Student: The target is an Hpt domain-containing protein from Aureimonas ureilytica: MKMSSCSQDLPVFDRTILLTNCGGDETLVGEIEGLLLAQLSVARRSLREVAPDERMGIAHALKGTARSCGALRLGDLAARLEGEPEAEENVASVTEAILSLEETLRADLACVTGAG

The starting antibody Fv, numbered sequentially along each chain, is: VH: QVQLPESGPRLVKPSETLSLTCSVSGESITSSEYLWTWIRQHPGKGLEWIGNILDGRIISYSPSLKTRLTISIDTSKNQFYLRLNSATAADTAVYYCARISLALSVLSSSDDDMDVWGQGTTVTVSS VL: DIVMTQSPLSLPVTPGEPASISCRSSQSFYFANFKSNIDWYLQKPGQSPQLLIYLVSNRASGVPDRFSGSGSGTYFTLKISRVEAEDVGVYYCMQLSFRTVTFGQGTKVEIK

Predicted structure:
């Protein structure tokens, strides 16, 4: 695997950031994770379909949401896409980060909502 | 086009299990953008949420029904199911399945992302 | 548990006049780019509910521009600028909170 830029050093999902931003409320964490999962699916599909000038808006929204939820790797890659929306490698990097985050969120949601 | 016909027995005897099937066409029920949802409406009353499935595996139940309620899925048939045990006359209603968008975003909305409801099926719980 | 309260529950209207329906949620929701996800439905007599407004203020496909939604926090409004006879039925607000769905009680709109 080729090392990309410093984004590889950032966590896919720092749950502590999300929990802190939810005031320690585990139920709210699960609620936000569910909304994030749905938004990531829409963003992944949209990034494949839209022209570069529309990518900037998607990237801007992803950046803010990802950072607030503790998805620091996606947040950094979304910032790069926002700055260079025509670069197809930035779309590919954001798409990969979304897939990694989706996998992590699904695992956490299964624990939170009743792995019993 | 996404379609969600409901099917199952229209008459259920008290104490028996009310069982319904939602057959989904036009989209996978494992899609993470949507809640695959059961809703009912008692005669002359408003809409009542029963429960739903997120991402083909994460199930939520209405607190008032959860002790009697099972929602399940068969991904190979693209169907999800409602099972309500110990039926009473109070369970008489029109039952709908629906695809409800979990979090619509104005970033990339289309007609295909809109909520979709089945036509509804009336279930009567009577002796 | 979220409670959605609609007002009024019955709304007799005269065609051509404006109408307004309100919906109050027991909880507001804001987090990053996430905000209250309030939808409005119309159920015409004998039909399944149909989506009118999603995400507070966006009209669903095919919905006439006489319908508009607005609101924030815990208070939301559906307005019909000029009621037509085909607008009769029961209007529901719906809050989507992640994995749960909460409906208001419904507002019956009918011609007086």
């Amino acid at each position: 695997m080729k090392m990309s830029s410093c984004s590889q050093d950032l966590p896919v999902f720092d749950r502590t950031i999300l929990l802190t931003n939810c005031g320690g409320d585990e139920t709210l964490v699960g609620e936000i994770e569910g909304l994030l999962l749905a938004q990531l699916s829409v963003a992944r599909r949209s990034l494949r379909e839209v022209a570069p000038d529309e990518r900037m808006g998607i990237a801007h929204a992803l950046k803010g949401t990802a950072r607030s939820c503790g998805a620091l790797r996606l947040g950094d890659l979304a910032a790069r896409l926002e700055g260079e929306p025509e670069a197809e490698e930035n779309v590919a990097s954001v798409t990969e980060a979304i897939l990694s985050l989706e996998e992590t969120l699904r695992a956490d949601l299964a624990c939170v909502t009743g792995a019993g | 086009q996404v379609q969600l016909p409901e099917s199952g027995p229209r008459l259920v005897k008290p104490s028996e299990t009310l069982s319904l099937t939602c057959s989904v066409s036009g989209e996978s029920i494992t899609s993470s953008e949507y809640l695959w949802t059961w809703i009912r409406q008692h005669p002359g009353k408003g809409l009542e949420w029963i429960g739903n499935i997120l991402d083909g595996r994460i199930i939520s139940y209405s607190p008032s029904l959860k002790t009697r309620l099972t929602i399940s899925i068969d991904t190979s048939k693209n169907q999800f199911y409602l099972r309500l045990n110990s039926a009473t006359a109070a369970d008489t209603a029109v039952y709908y399945c629906a695809r409800i968008s979990l979090a619509l975003s104005v970033l990339s909305s289309s007609d295909d992302d809109m909520d979709v409801w089945g036509q509804g099926t009336t279930v009567t719980v009577s002796s | 548990d979220i409670v959605m309260t609609q007002s009024p529950l019955s709304l007799p209207v005269t065609p051509g006049e404006p109408a307004s329906i309100s919906c109050r949620s027991s909880q507001s929701f804001y987090f990053a780019n996430f905000k209250s996800n309030i939808d409005w439905y119309l159920q015409k007599p004998g039909q399944s509910p149909q989506l009118l407004i999603y995400l507070v203020s966006n009209r669903a496909s095919g919905v006439p521009d006489r319908f508009s939604g607005s609101g924030s926090g815990t208070y939301f409004t559906l307005k019909i600028s000029r009621v037509e006879a085909e607008d009769v039925g029961v209007y529901y607000c719906m809050q989507l909170s992640f994995r749960t769905v909460t409906f208001g009680q419904g507002t019956k709109v009918e011609i007086k």

Tutor: All structures and binding outcomes here are computed predictions, and none has been measured.

Student: Heavy-chain H:D113 forms a salt bridge with R45, and light-chain L:F29 rests on L35; unprefixed residues are the target's. Does H:D113Y/L:F29L reduce predicted affinity?

Tutor: Yes, sharply, so the starting design stays. The mutant has no reliable pose. Removing the charge or shrinking the ring could be responsible.

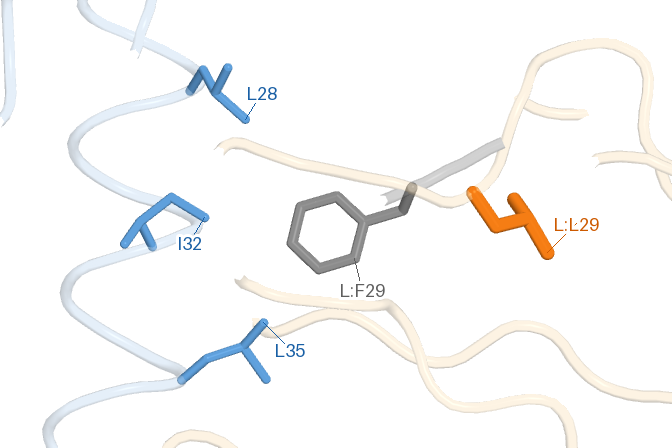
L:F29L near L28, I32 and L35, overlaid on the earlier pose, with the old side chain gray, the new orange and target residues blue. The close-ups each come from a single predicted structure, whose polar contacts are dashed; some don't hold up in repeat predictions, and the text doesn't count them.

Student: L:F31 sits among L18, N21, C22, I32 and S68, and L:F34 against I32, L35, L36, Q39 and T65. Is L:F31L/L:F34L a predicted improvement?

Tutor: No, a large step backward, with no dependable placement. Leucine may be too small for this broad, largely nonpolar patch, though the swaps can't be judged separately.

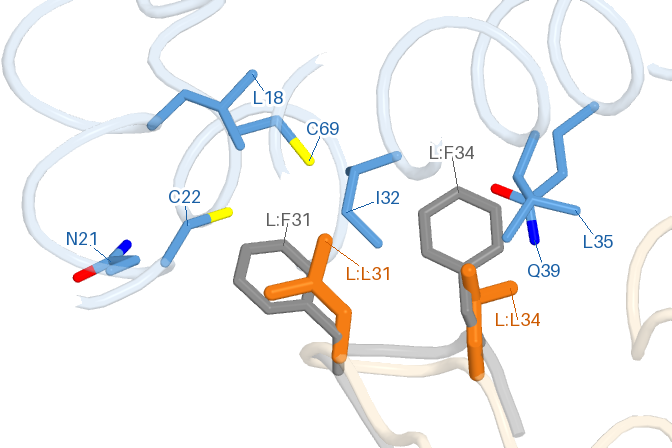
L:F31L/L:F34L with L18, N21, C22, I32, L35, Q39 and C69.

Student: H:L54, in CDR-H2, makes no lasting target contact. Is H:L54F a predicted gain, loss or neutral?

Tutor: A large gain, making it the best design so far. The ring lies against G34, L37 and L109. Glycine leaves room on a helix surface, which phenylalanine probably fills while reaching the leucines.

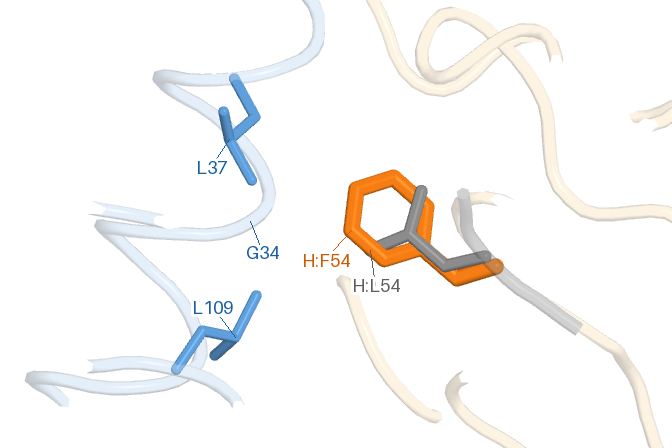
H:L54F with G34, L37 and L109.

Student: H:I58 touches L109 and T113, and H:L107 touches Q39 and A43. Would H:I58L/H:L107M be expected to raise or lower binding?

Tutor: Neither, most likely, so it isn't kept. Both retain their partners, and H:M107 adds a backbone hydrogen bond to S46. These sites seem to tolerate similar nonpolar side chains.

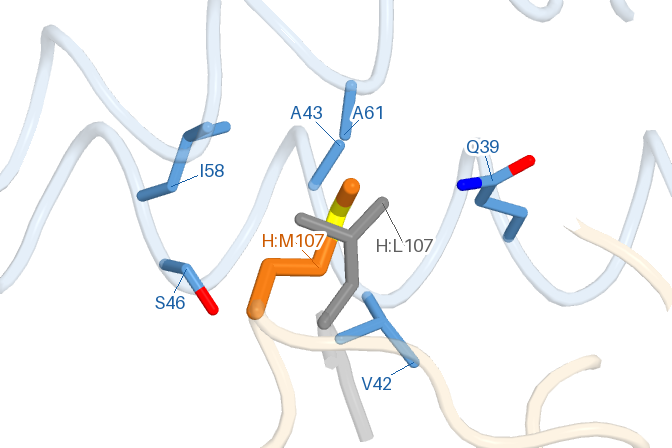
H:L107M with Q39, V42, A43, S46, I58 and A61.

Student: H:R57 is near the likewise positive R106, H:L102 contacts L35 and A38, H:A103 grazes A38 and V42, and L:F31 occupies its patch around I32. Does H:R57Q/H:L102Q/H:A103Y/L:F31S reduce predicted affinity?

Tutor: Yes, greatly, and no trustworthy pose emerges. Turning two nonpolar contacts polar may outweigh any relief of repulsion, or tyrosine may crowd the interface. We keep H:L54F alone.

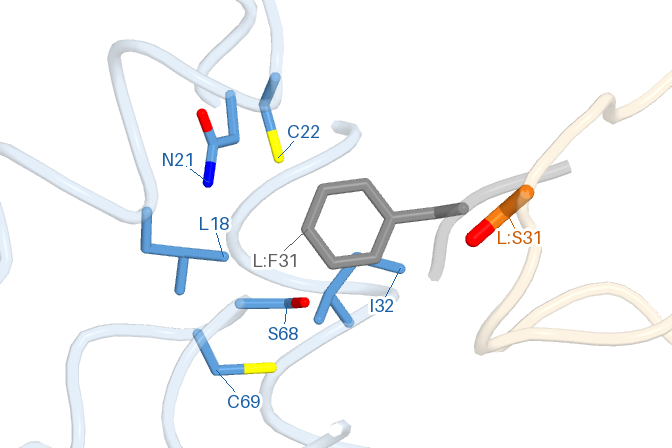
L:F31S, overlaid on the earlier pose, with L18, N21, C22, I32, S68 and C69.

Student: H:S31 has no persistent contact, and L:S97, in CDR-L3, just brushes E31. Is H:S31N/L:S97R predicted to improve on the best design so far?

Tutor: Yes, an improvement, and both swaps carry forward. L:R97 forms a salt bridge with E31, while H:N31 only skims S41. The charge pair is the likelier cause, though it isn't isolated.

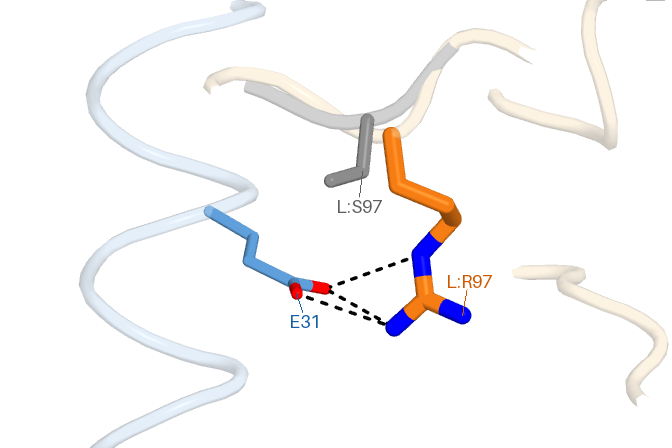
L:S97R with E31.

Student: L:N37, in CDR-L1, holds no contact with the target. How would you label L:N37A?

Tutor: Neutral in the prediction, and not adopted. Alanine makes no contact either, which probably explains it.

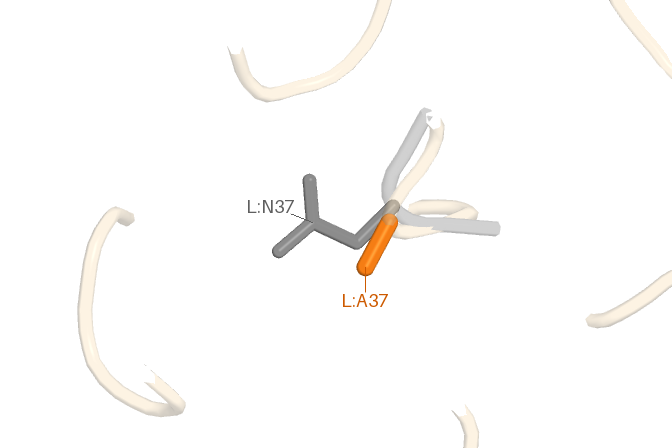
L:N37A, with no target residue close enough to draw.

Student: H:S32 lightly touches L37, A38, S41 and R106, and H:F54 covers G34, L37 and L109. Should we expect H:S32N/H:F54I to raise or lower binding?

Tutor: Lower it, most likely by a lot, so it is dropped. H:N32 hydrogen-bonds to S41, but H:I54 loses its hold on the target. Leucine also lacked contact there, suggesting the site needs the ring's reach, although H:S32N may share the blame.

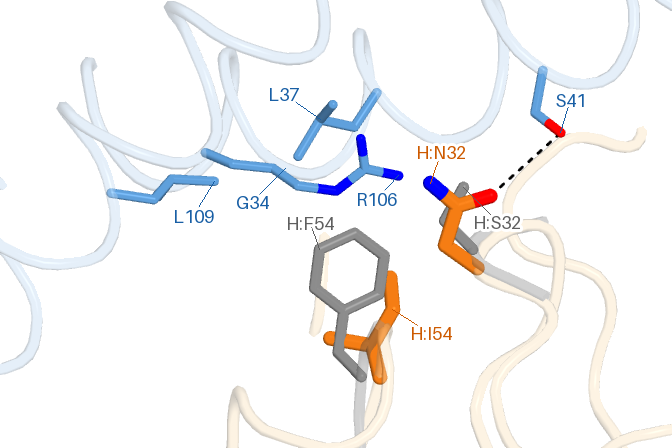
H:S32N/H:F54I with G34, L37, S41, R106 and L109.

Student: L:F34 now lies on I32, L35, Q39 and T65. Does L:F34W reduce predicted affinity?

Tutor: No, it leaves it about as is, and phenylalanine stays. Tryptophan also reaches L36 and C69, but L:N33 loses its hydrogen bond to T65, perhaps offsetting the extra packing.

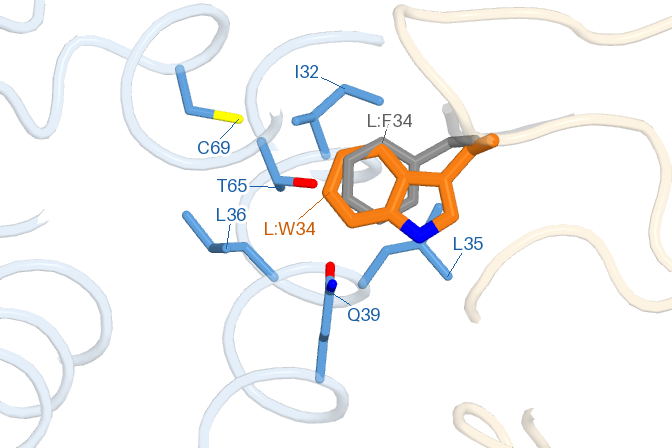
L:F34W with I32, L35, L36, Q39, T65 and C69.

Student: H:D112 and H:D115 in CDR-H3, L:S36 and L:T100 all lack stable target contacts. Is H:D112G/H:D115N/L:S36A/L:T100S a predicted improvement?

Tutor: Yes, and it becomes the best design so far. The new residues make no steady contact either, but H:L104 now meets L35 and L36, and H:S105's backbone bonds to Q39. Some polar links disappear, including H:D113's bridge to R45. CDR-H3 may settle differently, but no single swap can be credited.

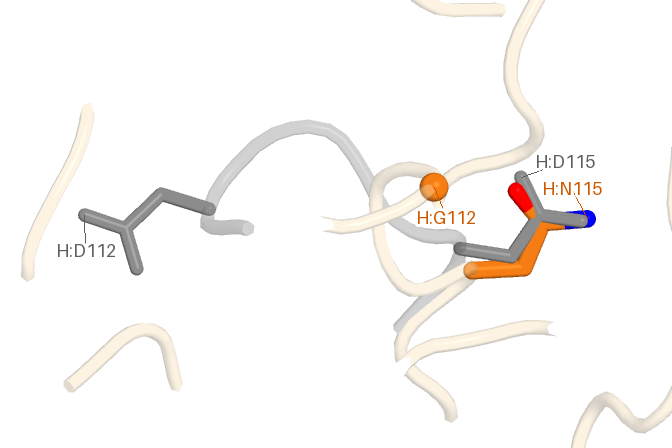
H:D112G/H:D115N, with the old binder overlaid on the new pose and no target residue close enough to draw.

Student: H:S32 still grazes the area around S41, H:S105 bonds to Q39 through side chain and backbone, L:F31 fills its patch, and L:R99 brushes G30, G34, L109 and T113. Gain, loss or neutral for H:S32P/H:S105V/L:F31S/L:R99Y?

Tutor: A large predicted loss, so none is kept. H:P32 remains peripheral and L:Y99 settles on G30, E31 and T113, but H:V105 retains only the backbone bond, and L:S31 merely skims N21. The vacated patch is my main suspect, though not the only one.

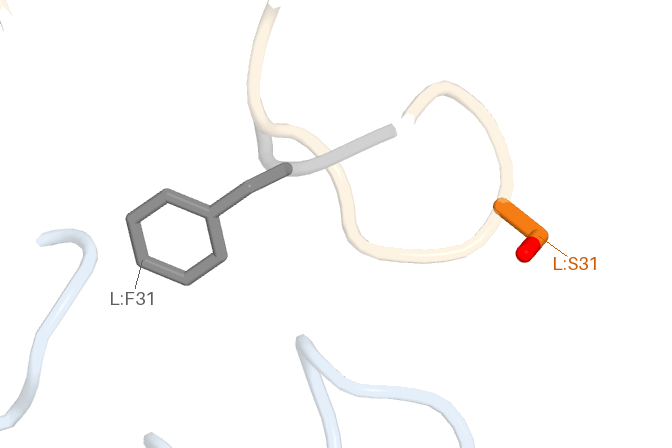
L:F31S, with the old binder overlaid on the new pose and no target residue close enough to draw.

Student: H:R57 now hydrogen-bonds to the backbone of R106. Would H:R57D be expected to raise or lower binding?

Tutor: Lower it, most likely, so arginine stays. Aspartate forms a salt bridge with R106, but the pose shifts: H:F54 leaves G34, and H:L102 and H:L104 leave L35. The new charge pair apparently doesn't repay the disturbed packing.

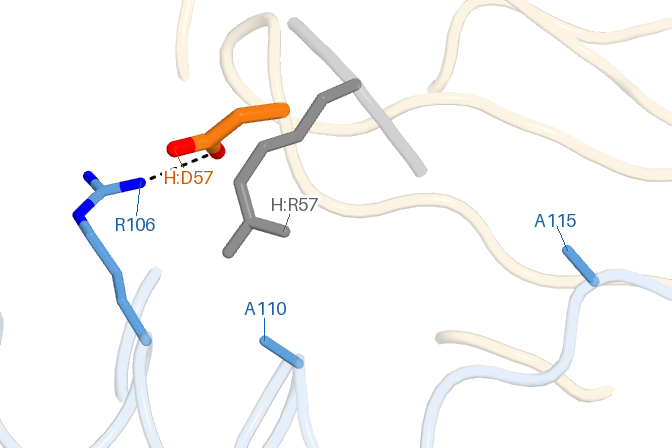
H:R57D with R106, A110 and A115.

Student: L:F29 contacts I32 and L35, while L:F98 rests on T27 and E31, its backbone bonding to E31. Does L:F29N/L:F98D reduce predicted affinity?

Tutor: Yes, and it is set aside. L:N29 loses contact, and L:D98 keeps the backbone bond but puts a negative charge beside E31. Lost packing and repulsion could both contribute.

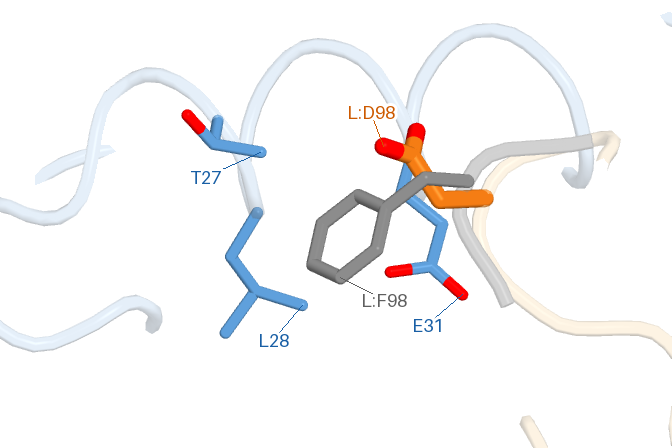
L:F98D with T27, L28 and E31.

Student: Starting again from L:F98 on T27 and E31, is L:F98H a predicted improvement?

Tutor: No, roughly equal, so it isn't taken up. Histidine keeps those contacts and adds a side-chain hydrogen bond to E31, while CDR-H3 gives up some contacts. A polar ring seems acceptable here.

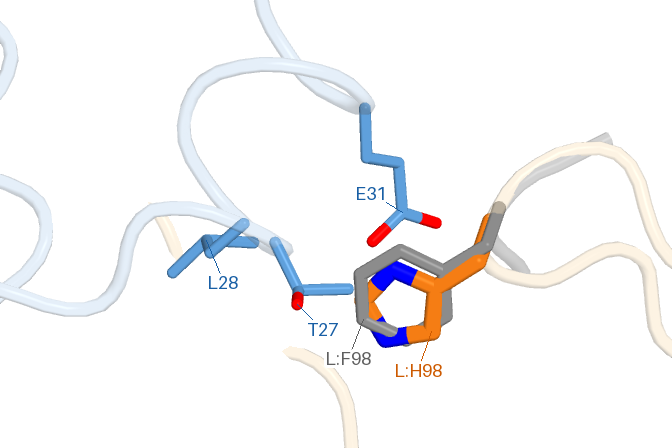
L:F98H with T27, L28 and E31.

Student: Which design comes out best overall?

Tutor: The one carrying H:S31N/H:L54F/H:D112G/H:D115N/L:S36A/L:S97R/L:T100S. It has a confidently modelled interface and is predicted to bind far better than the start: VH: QVQLPESGPRLVKPSETLSLTCSVSGESITNSEYLWTWIRQHPGKGLEWIGNIFDGRIISYSPSLKTRLTISIDTSKNQFYLRLNSATAADTAVYYCARISLALSVLSSSDGDMNVWGQGTTVTVSS VL: DIVMTQSPLSLPVTPGEPASISCRSSQSFYFANFKANIDWYLQKPGQSPQLLIYLVSNRASGVPDRFSGSGSGTYFTLKISRVEAEDVGVYYCMQLRFRSVTFGQGTKVEIK

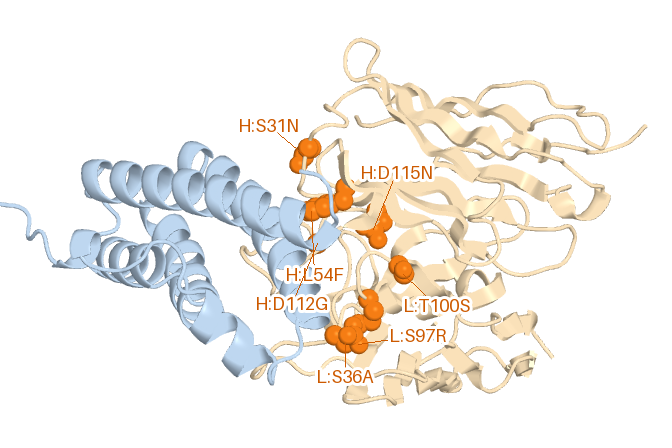
The final complex, with the target pale blue, the binder pale orange and side chains that differ from the start as orange spheres.

Student: What does this target want from a binder?

Tutor: The predictions favor nonpolar packing along the helix bearing I32 to Q39. Phenylalanine at H:54, over G34 and L37, has the clearest support. Keep rings at L:29 and L:31, although they were only replaced alongside other swaps. L:34 accepts phenylalanine or tryptophan, and L:98 phenylalanine or histidine. H:102, H:104 and H:107 supply further nonpolar contact.

Around that core, the favored design pairs L:R97 with E31, H:E33 with R45 and H:D55 with R106, while H:S105 bonds to Q39 and H:R57 to R106's backbone. The predictions argue against shrinking the rings, putting an acid beside E31, or gaining a salt bridge at the expense of packing.